Interviewer: What is the target, and where is the site?

Designer: It is a DUF3892 domain-containing protein from Candidatus Nomurabacteria, possibly just one domain of it. The site spans helices, a strand and loops, including the C-terminal tail. Every structure and binding outcome here is a computed prediction, not a measurement.

Interviewer: The target sequence is: MPIIEIHGKKVHIDGDSHSAKHAANYLKEYKENAEDIFQAARHDRINGVTHFETHRPAGYHGSTEFTVIHNRDNGEYELRKKTHHIF

The starting binder, a nanobody, is: DVQLVESGGGSVQAGGSLRLSCAASGKTSNIDKMGWFRQAPGKEREGVAAGNTGDGTTYYADSVKGRFTVSLDNAENTVYLQMNSLKPEDTALYYCAARTRLRIPSGGSYYVAYWGQGTQVTVSS

Backbone model:
């Protein structure tokens, strides 16, 4: 799984490169938004997880819903499409 | 912040019923879903049921469909779980959860989940 750096955070990218590129570009472009999203994941006591939605640029047909997971063991993050979940 | 207080847990014989309640307080205006998760010893926490506060859509785990009913009282920021036809396999610590949606001015949203402390449900054979 590729590792990229977003605003000084190491982020593992899971799966679909089209959707993953969109989500990574969103987080790179909107630094304050990314900081809030990473912080929300760090502060989730149960799973280290937050979800977020991006805008939909013209011509983009991939997912706009994503999950960030904070790994408490190494301080790194994982970014992937939001999977079906009750929440 | 959002604070969640569960009630209604207890012990019951198989085939019995229980009703769980969870009231949200604090900054509740951004809550877009409320629901229930459960965790049995040695197992991962699993989603049980939830409701969307806007359109009222409900969601259920396959294992509880037809037996459990989630309902929302938006005026009181309260979610209920009616549990009927209880089985020993339903024994778990049940957690209330609330999801808040936070809009991002540049477009998009992110979500923050809040959790209660849990209420024990025990179903005897």
């Amino acid at each position: 799984m590729p590792i990229i750096e977003i605003h000084g955070k190491k982020v593992h990218i899971d799966g679909d490169s089209h959707s993953a590129k969109h989500a990574a570009n969103y987080l790179k472009e909107y630094k304050e938004n990314a900081e809030d999203i990473f912080q929300a994941a760090r502060h989730d006591r149960i799973n280290g997880v937050t979800h977020f939605e991006t805008h939909r640029p013209a011509g983009y047909h991939g997912s706009t819903e994503f999950t960030v997971i904070h790994n408490r063991d190494n301080g790194e993050y994982e970014l992937r499409k939001k999977t079906h979940h009750i929440f | 912040d959002v604070q969640l207080v569960e009630s209604g847990g207890g012990s019951v014989q198989a085939g019995g019923s229980l009703r769980l309640s969870c009231a949200a307080s604090g900054k509740t205006s951004n809550i877009d879903k409320m629901g229930w998760f459960r965790q049995a010893p040695g197992k991962e926490r699993e989603g049980v049921a939830a409701g969307n506060t806007g359109d009222g859509t409900t969601y259920y785990a396959d294992s509880v469909k037809g037996r459990f009913t989630v309902s929302l009282d938006n005026a009181e920021n309260t979610v209920y779980l009616q549990m009927n036809s209880l089985k020993p396999e339903d024994t778990a610590l049940y957690y209330c959860a609330a999801r808040t949606r936070l809009r991002i001015p540049s477009g998009g949203s992110y979500y923050v989940a809040y959790w209660g402390q849990g209420t024990q449900v025990t179903v005897s054979s």

Numbering runs sequentially along each chain, without an antibody scheme. Each candidate is compared with the reference, the best design so far. True or false: the binder substitution S106G costs some binding.

Designer: False; predicted binding is retained. In CDR3, serine rests against target Y30 and hydrogen-bonds to target N33, while glycine only grazes target Y30 and H55. The side chain seems dispensable, but the reference stays.

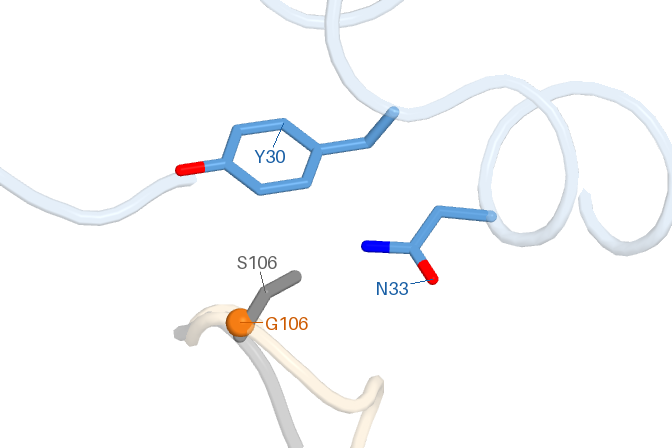
S106G beside target Y30 and N33, with the old side chain gray, the new one orange and target residues blue. These views use one predicted model apiece and draw its polar contacts as dashes; the text follows the consensus of the predictions, so the two can differ.

Interviewer: What consequence does S109K have?

Designer: Essentially none is predicted, so the reference stands. This CDR3 serine pairs backbone to backbone with target E53, whereas lysine leans against it. Binder R101 loses its salt bridge to that glutamate, and binder R99 gains a hydrogen bond to the target's F87 backbone, perhaps compensating.

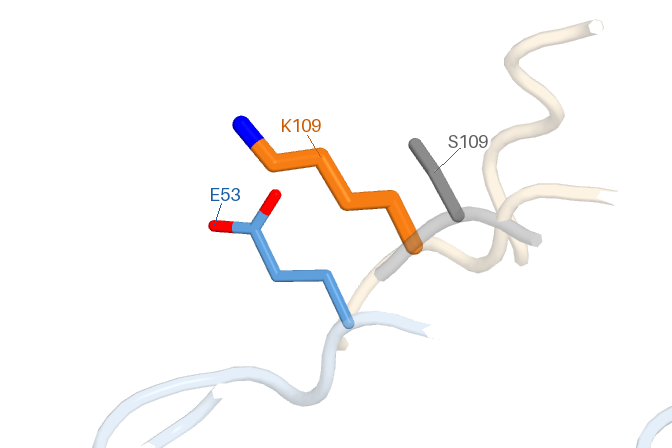
S109K beside target E53.

Interviewer: Should V112P be considered a downgrade?

Designer: No, a predicted upgrade, and it becomes the reference. In CDR3, valine hardly reaches target A40 and T50, while proline settles against A40. Binder R45 gains a hydrogen bond to the target's I46 backbone, though binder R101 loses its salt bridge. Proline's ring may hold the loop in a suitable shape.

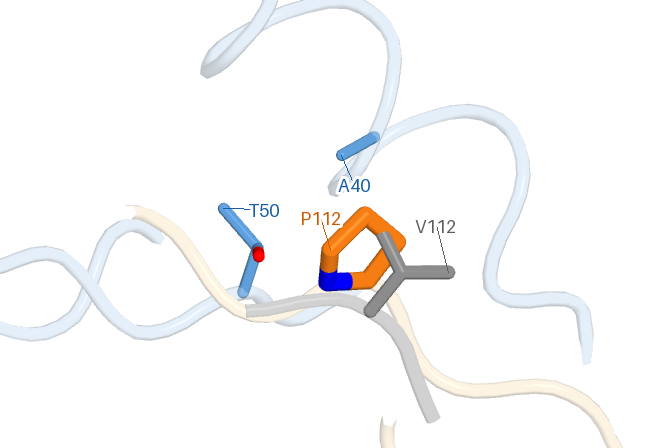
V112P beside target A40 and T50.

Interviewer: Does A113N leave binding intact?

Designer: Yes, and it improves predicted binding, so it is carried forward. This CDR3 alanine only brushes target D44, but asparagine's amide can donate a hydrogen bond, and one forms. Binder R101 also recovers its salt bridge with target E53.

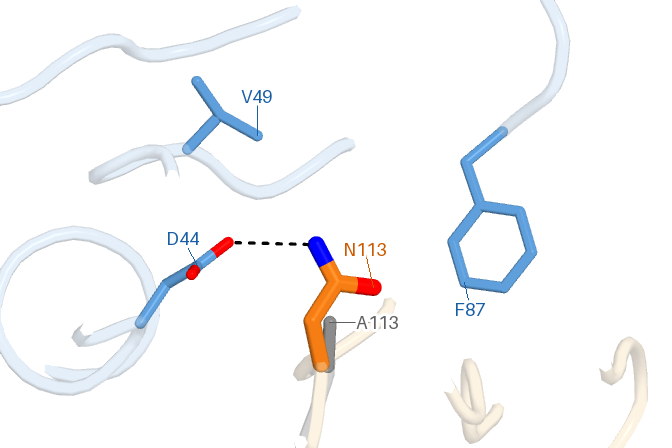
A113N beside target D44, V49 and F87.

Interviewer: Is I104L an upgrade or a downgrade?

Designer: A large predicted upgrade, and the new reference. Isoleucine in CDR3 touches target N33, while leucine reaches target I37 too. Moving the branch outward probably fits this helix better. Binder P105 now meets target E32 and N33, and binder S106 switches to a backbone hydrogen bond with N33.

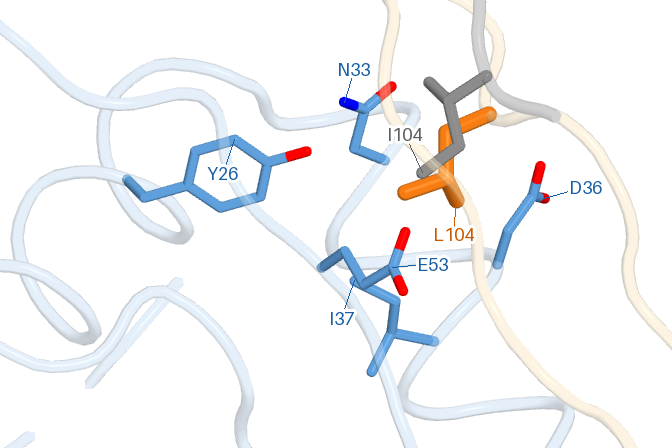
I104L beside target N33, D36 and I37.

Interviewer: True or false: A97P costs some binding.

Designer: True, predicted binding falls, so alanine stays. At the base of CDR3, alanine contacts target F87, and proline adds target I46. Other contacts appear nearby, but binder R45 loses its hydrogen bond to target N47, binder Y95 leaves target I46, and binder P112 leaves target A40. Proline may distort the loop's base.

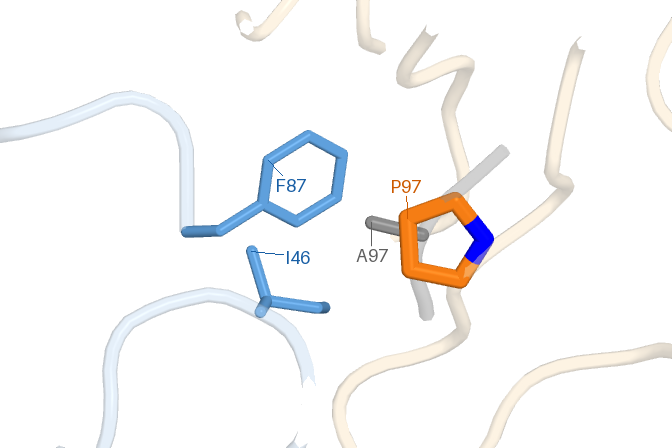
A97P beside target I46 and F87.

Interviewer: What does D55S do to binding?

Designer: Predicted binding becomes much weaker, and the reference holds. Neither residue at this CDR2 position has a lasting target contact. Binder R45 loses its bond to target N47, and binder P105 leaves target E32 and N33, but the contacts don't explain why.

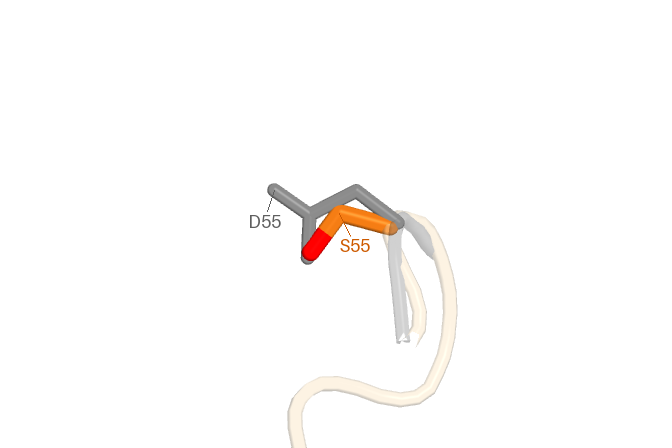
D55S, with the old binder laid onto the new pose and no target residue close enough to draw.

Interviewer: Does G107V count as a downgrade?

Designer: Yes, a severe one in the prediction, so glycine stays. This CDR3 glycine makes backbone hydrogen bonds to target Y26 and N33. With valine, the binder cannot be placed reliably. The turn may need glycine's small size or flexibility.

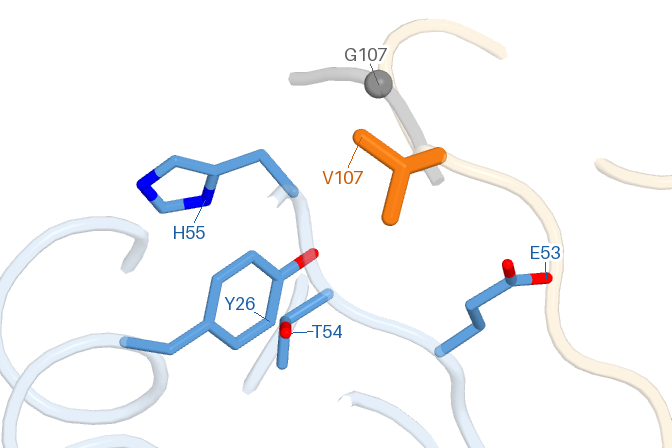
G107V with target Y26, E53, T54 and H55.

Interviewer: Does binding survive Y110L intact?

Designer: No, predicted binding is badly impaired, and the candidate is dropped. The CDR3 tyrosine lies across target D36, I37, A40 and F52, bridging helix and strand. Leucine yields no trustworthy arrangement, perhaps because it cannot replace that broad ring.

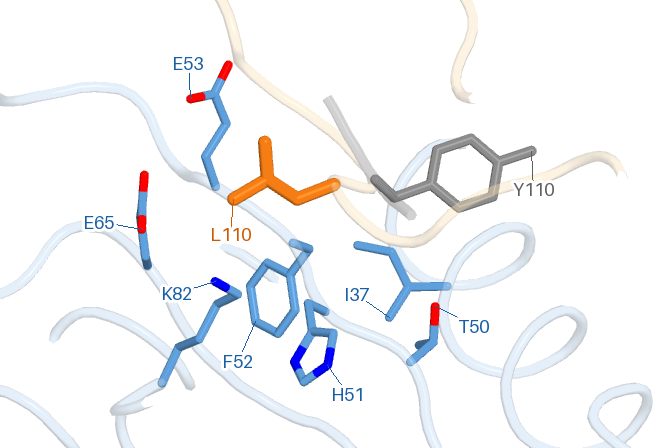
Y110L with target I37, T50, H51 and F52.

Interviewer: Upgrade or downgrade for N113D?

Designer: A large predicted downgrade, so asparagine stays. It touches and hydrogen-bonds to target D44, whereas aspartate keeps no stable contact. Swapping a donor for a negative charge probably repels D44. Binder R45, L104 and P105 also lose contacts.

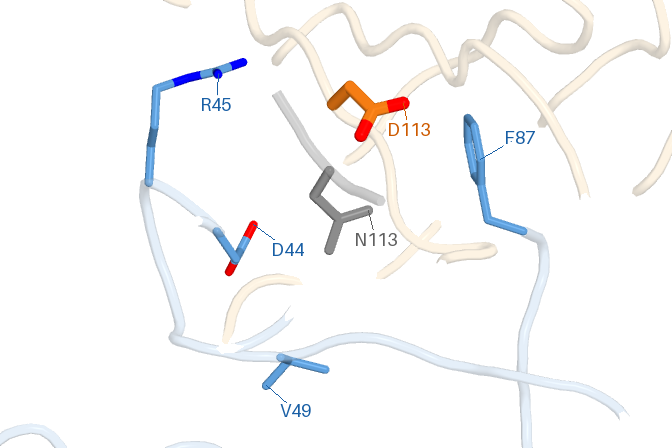
N113D with target D44, R45, V49 and F87.

Interviewer: True or false: S106Y weakens binding.

Designer: False; modelled binding is about the same, and the reference is unchanged. Tyrosine keeps serine's contact with target Y30 and lies against target N33 in place of the backbone hydrogen bond. Binder P105 and G107 lose their links to N33, possibly offsetting the added packing.

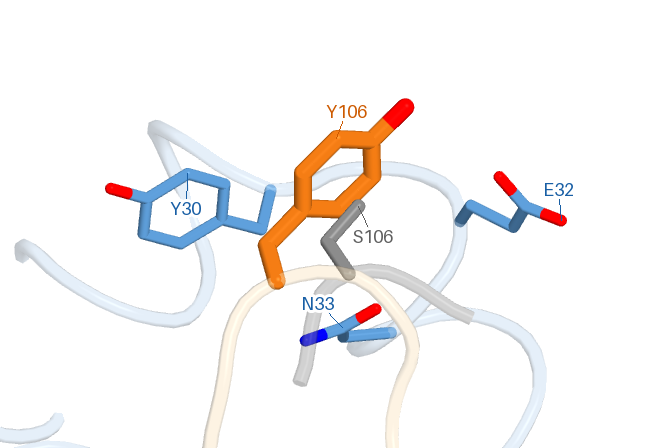
S106Y beside target Y30, E32 and N33.

Interviewer: What follows from L104G?

Designer: Predicted binding becomes weaker, so leucine remains. Glycine gives up target I37 and scarcely meets target N33, while binder G107 loses its hydrogen bonds to target Y26 and N33. Leucine seems both to cover the helix and to support the neighbouring turn.

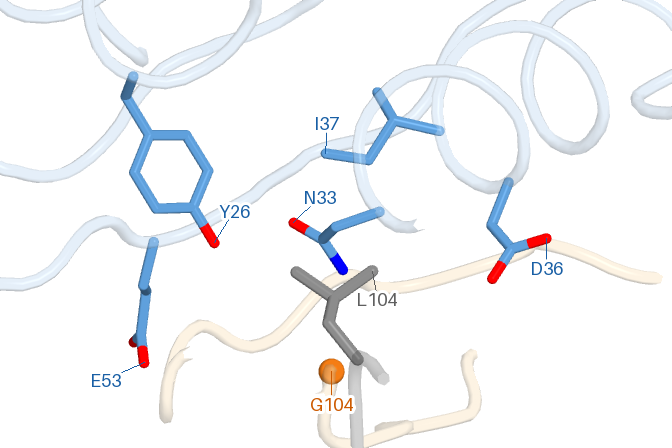
L104G with target Y26, N33 and I37.

Interviewer: Should we regard G108K as a downgrade?

Designer: No, a lateral move in predicted binding, and it isn't adopted. This CDR3 glycine skims target Y26 and E53, while lysine lies along target E53, T54 and H55. Binder S106 and S109 gain hydrogen bonds, but binder G107 loses its own and S106 leaves target Y30. The changes may cancel.

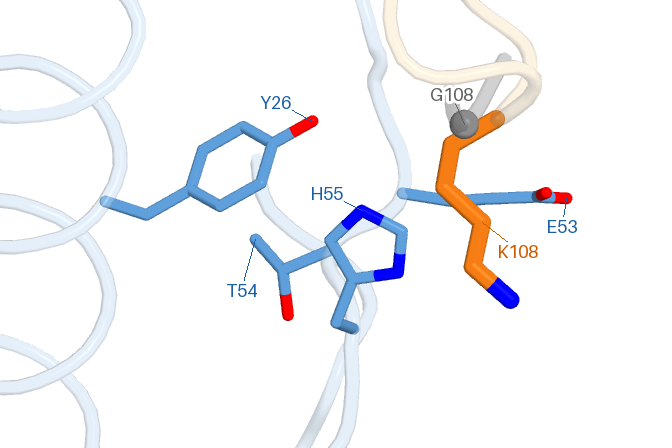
G108K beside target Y26, E53, T54 and H55.

Interviewer: Does S109L leave binding intact?

Designer: Yes, predicted binding is essentially untouched, and the reference stays. Leucine preserves the backbone pairing with target E53 and adds packing against it. As with lysine, the side chain seems to matter little.

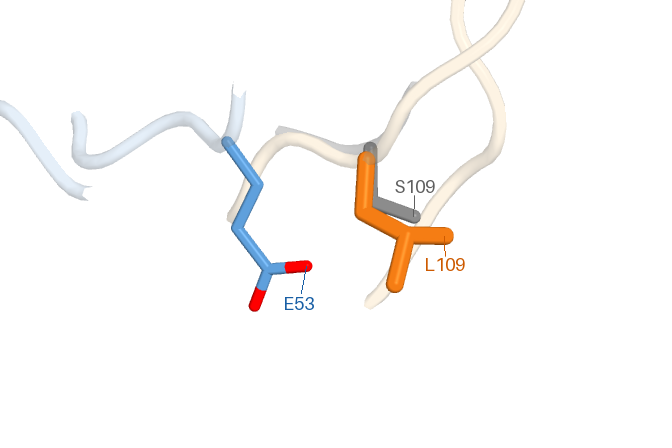
S109L beside target E53.

Interviewer: Is Y110I a step up or down?

Designer: A predicted step down, so tyrosine is kept. Isoleucine holds target I37 and A40 and adds T50, but loses the target's D36 and F52. It fares less badly than leucine, yet both suggest that hydrophobicity alone cannot replace tyrosine.

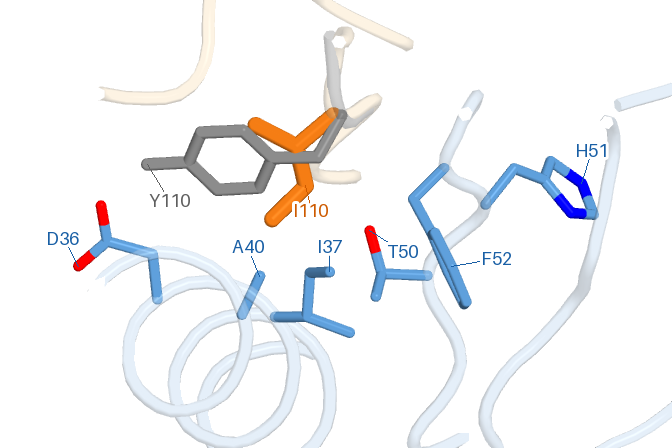
Y110I with target D36, I37, A40, T50 and F52.

Interviewer: True or false: S106T sacrifices binding.

Designer: True, the predicted loss is large, and serine stays. Serine contacts target Y30 and N33, while threonine gives no dependable pose. Since glycine and tyrosine are tolerated, size alone is an unlikely cause. Branching next to the backbone may upset the turn.

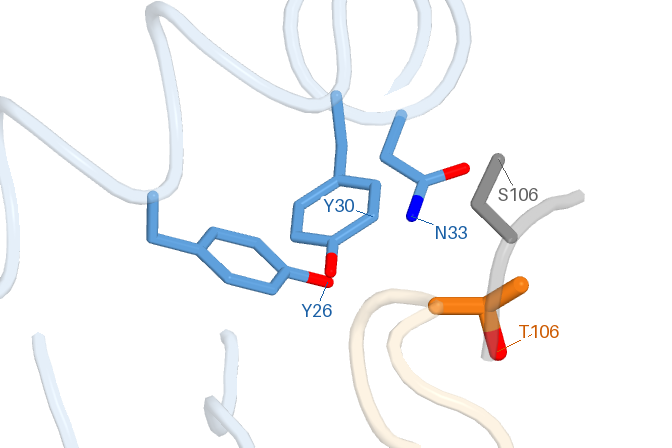
S106T with target Y26, Y30 and N33.

Interviewer: What effect does Y59L have?

Designer: Predicted binding is about unchanged, so it is not carried forward. This CDR2 tyrosine only grazes target I86 in the reference. Leucine sits more snugly against it, without evident benefit.

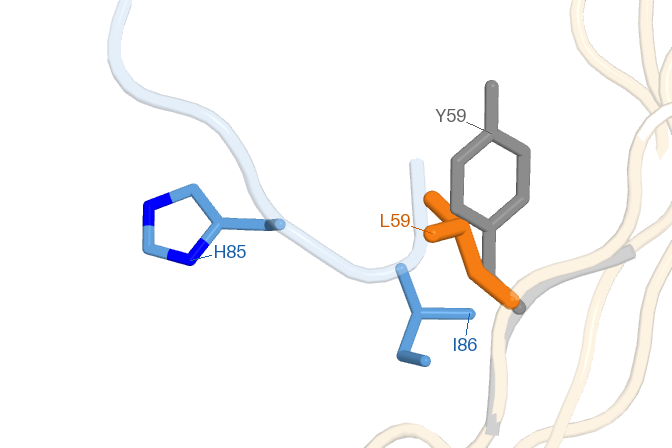
Y59L beside target H85 and I86.

Interviewer: Which design comes out best overall?

Designer: V112P/A113N/I104L, predicted to bind far better than the start, with a confidently modelled interface. Its sequence is: DVQLVESGGGSVQAGGSLRLSCAASGKTSNIDKMGWFRQAPGKEREGVAAGNTGDGTTYYADSVKGRFTVSLDNAENTVYLQMNSLKPEDTALYYCAARTRLRLPSGGSYYPNYWGQGTQVTVSS

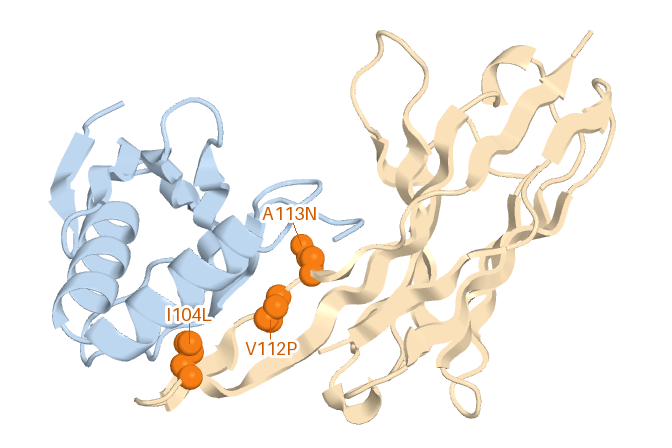
The final complex, with the target pale blue, the binder pale orange and side chains that differ from the start as orange spheres.

Interviewer: What does this target want from a binder?

Designer: The predictions favor a CDR3 fitted to its helices and strand. That means leucine at 104 against target N33 and I37, glycine at 107 bonding to target Y26 and N33, and tyrosine's broad ring at 110 reaching target F52. They also favor proline at 112 on target A40 and asparagine, a neutral hydrogen-bond donor, at 113 beside target D44.

Around these, binder Y111 pairs with the target strand at H51, and binder R101 forms a salt bridge with target E53. Binder K33, F37, A50, A97 and R99 surround target F87, while framework R45, Y95 and W115 meet target I46. Most of these supporting positions go unvaried, so their preferences are unknown.

Binder positions 59, 108 and 109 tolerate the substitutions tried, without predicted gain. The predictions favor keeping binder D55, despite its lack of steady contact, and avoiding proline at 97, glycine at 104, threonine at 106, valine at 107, leucine or isoleucine at 110, and a negative charge at 113.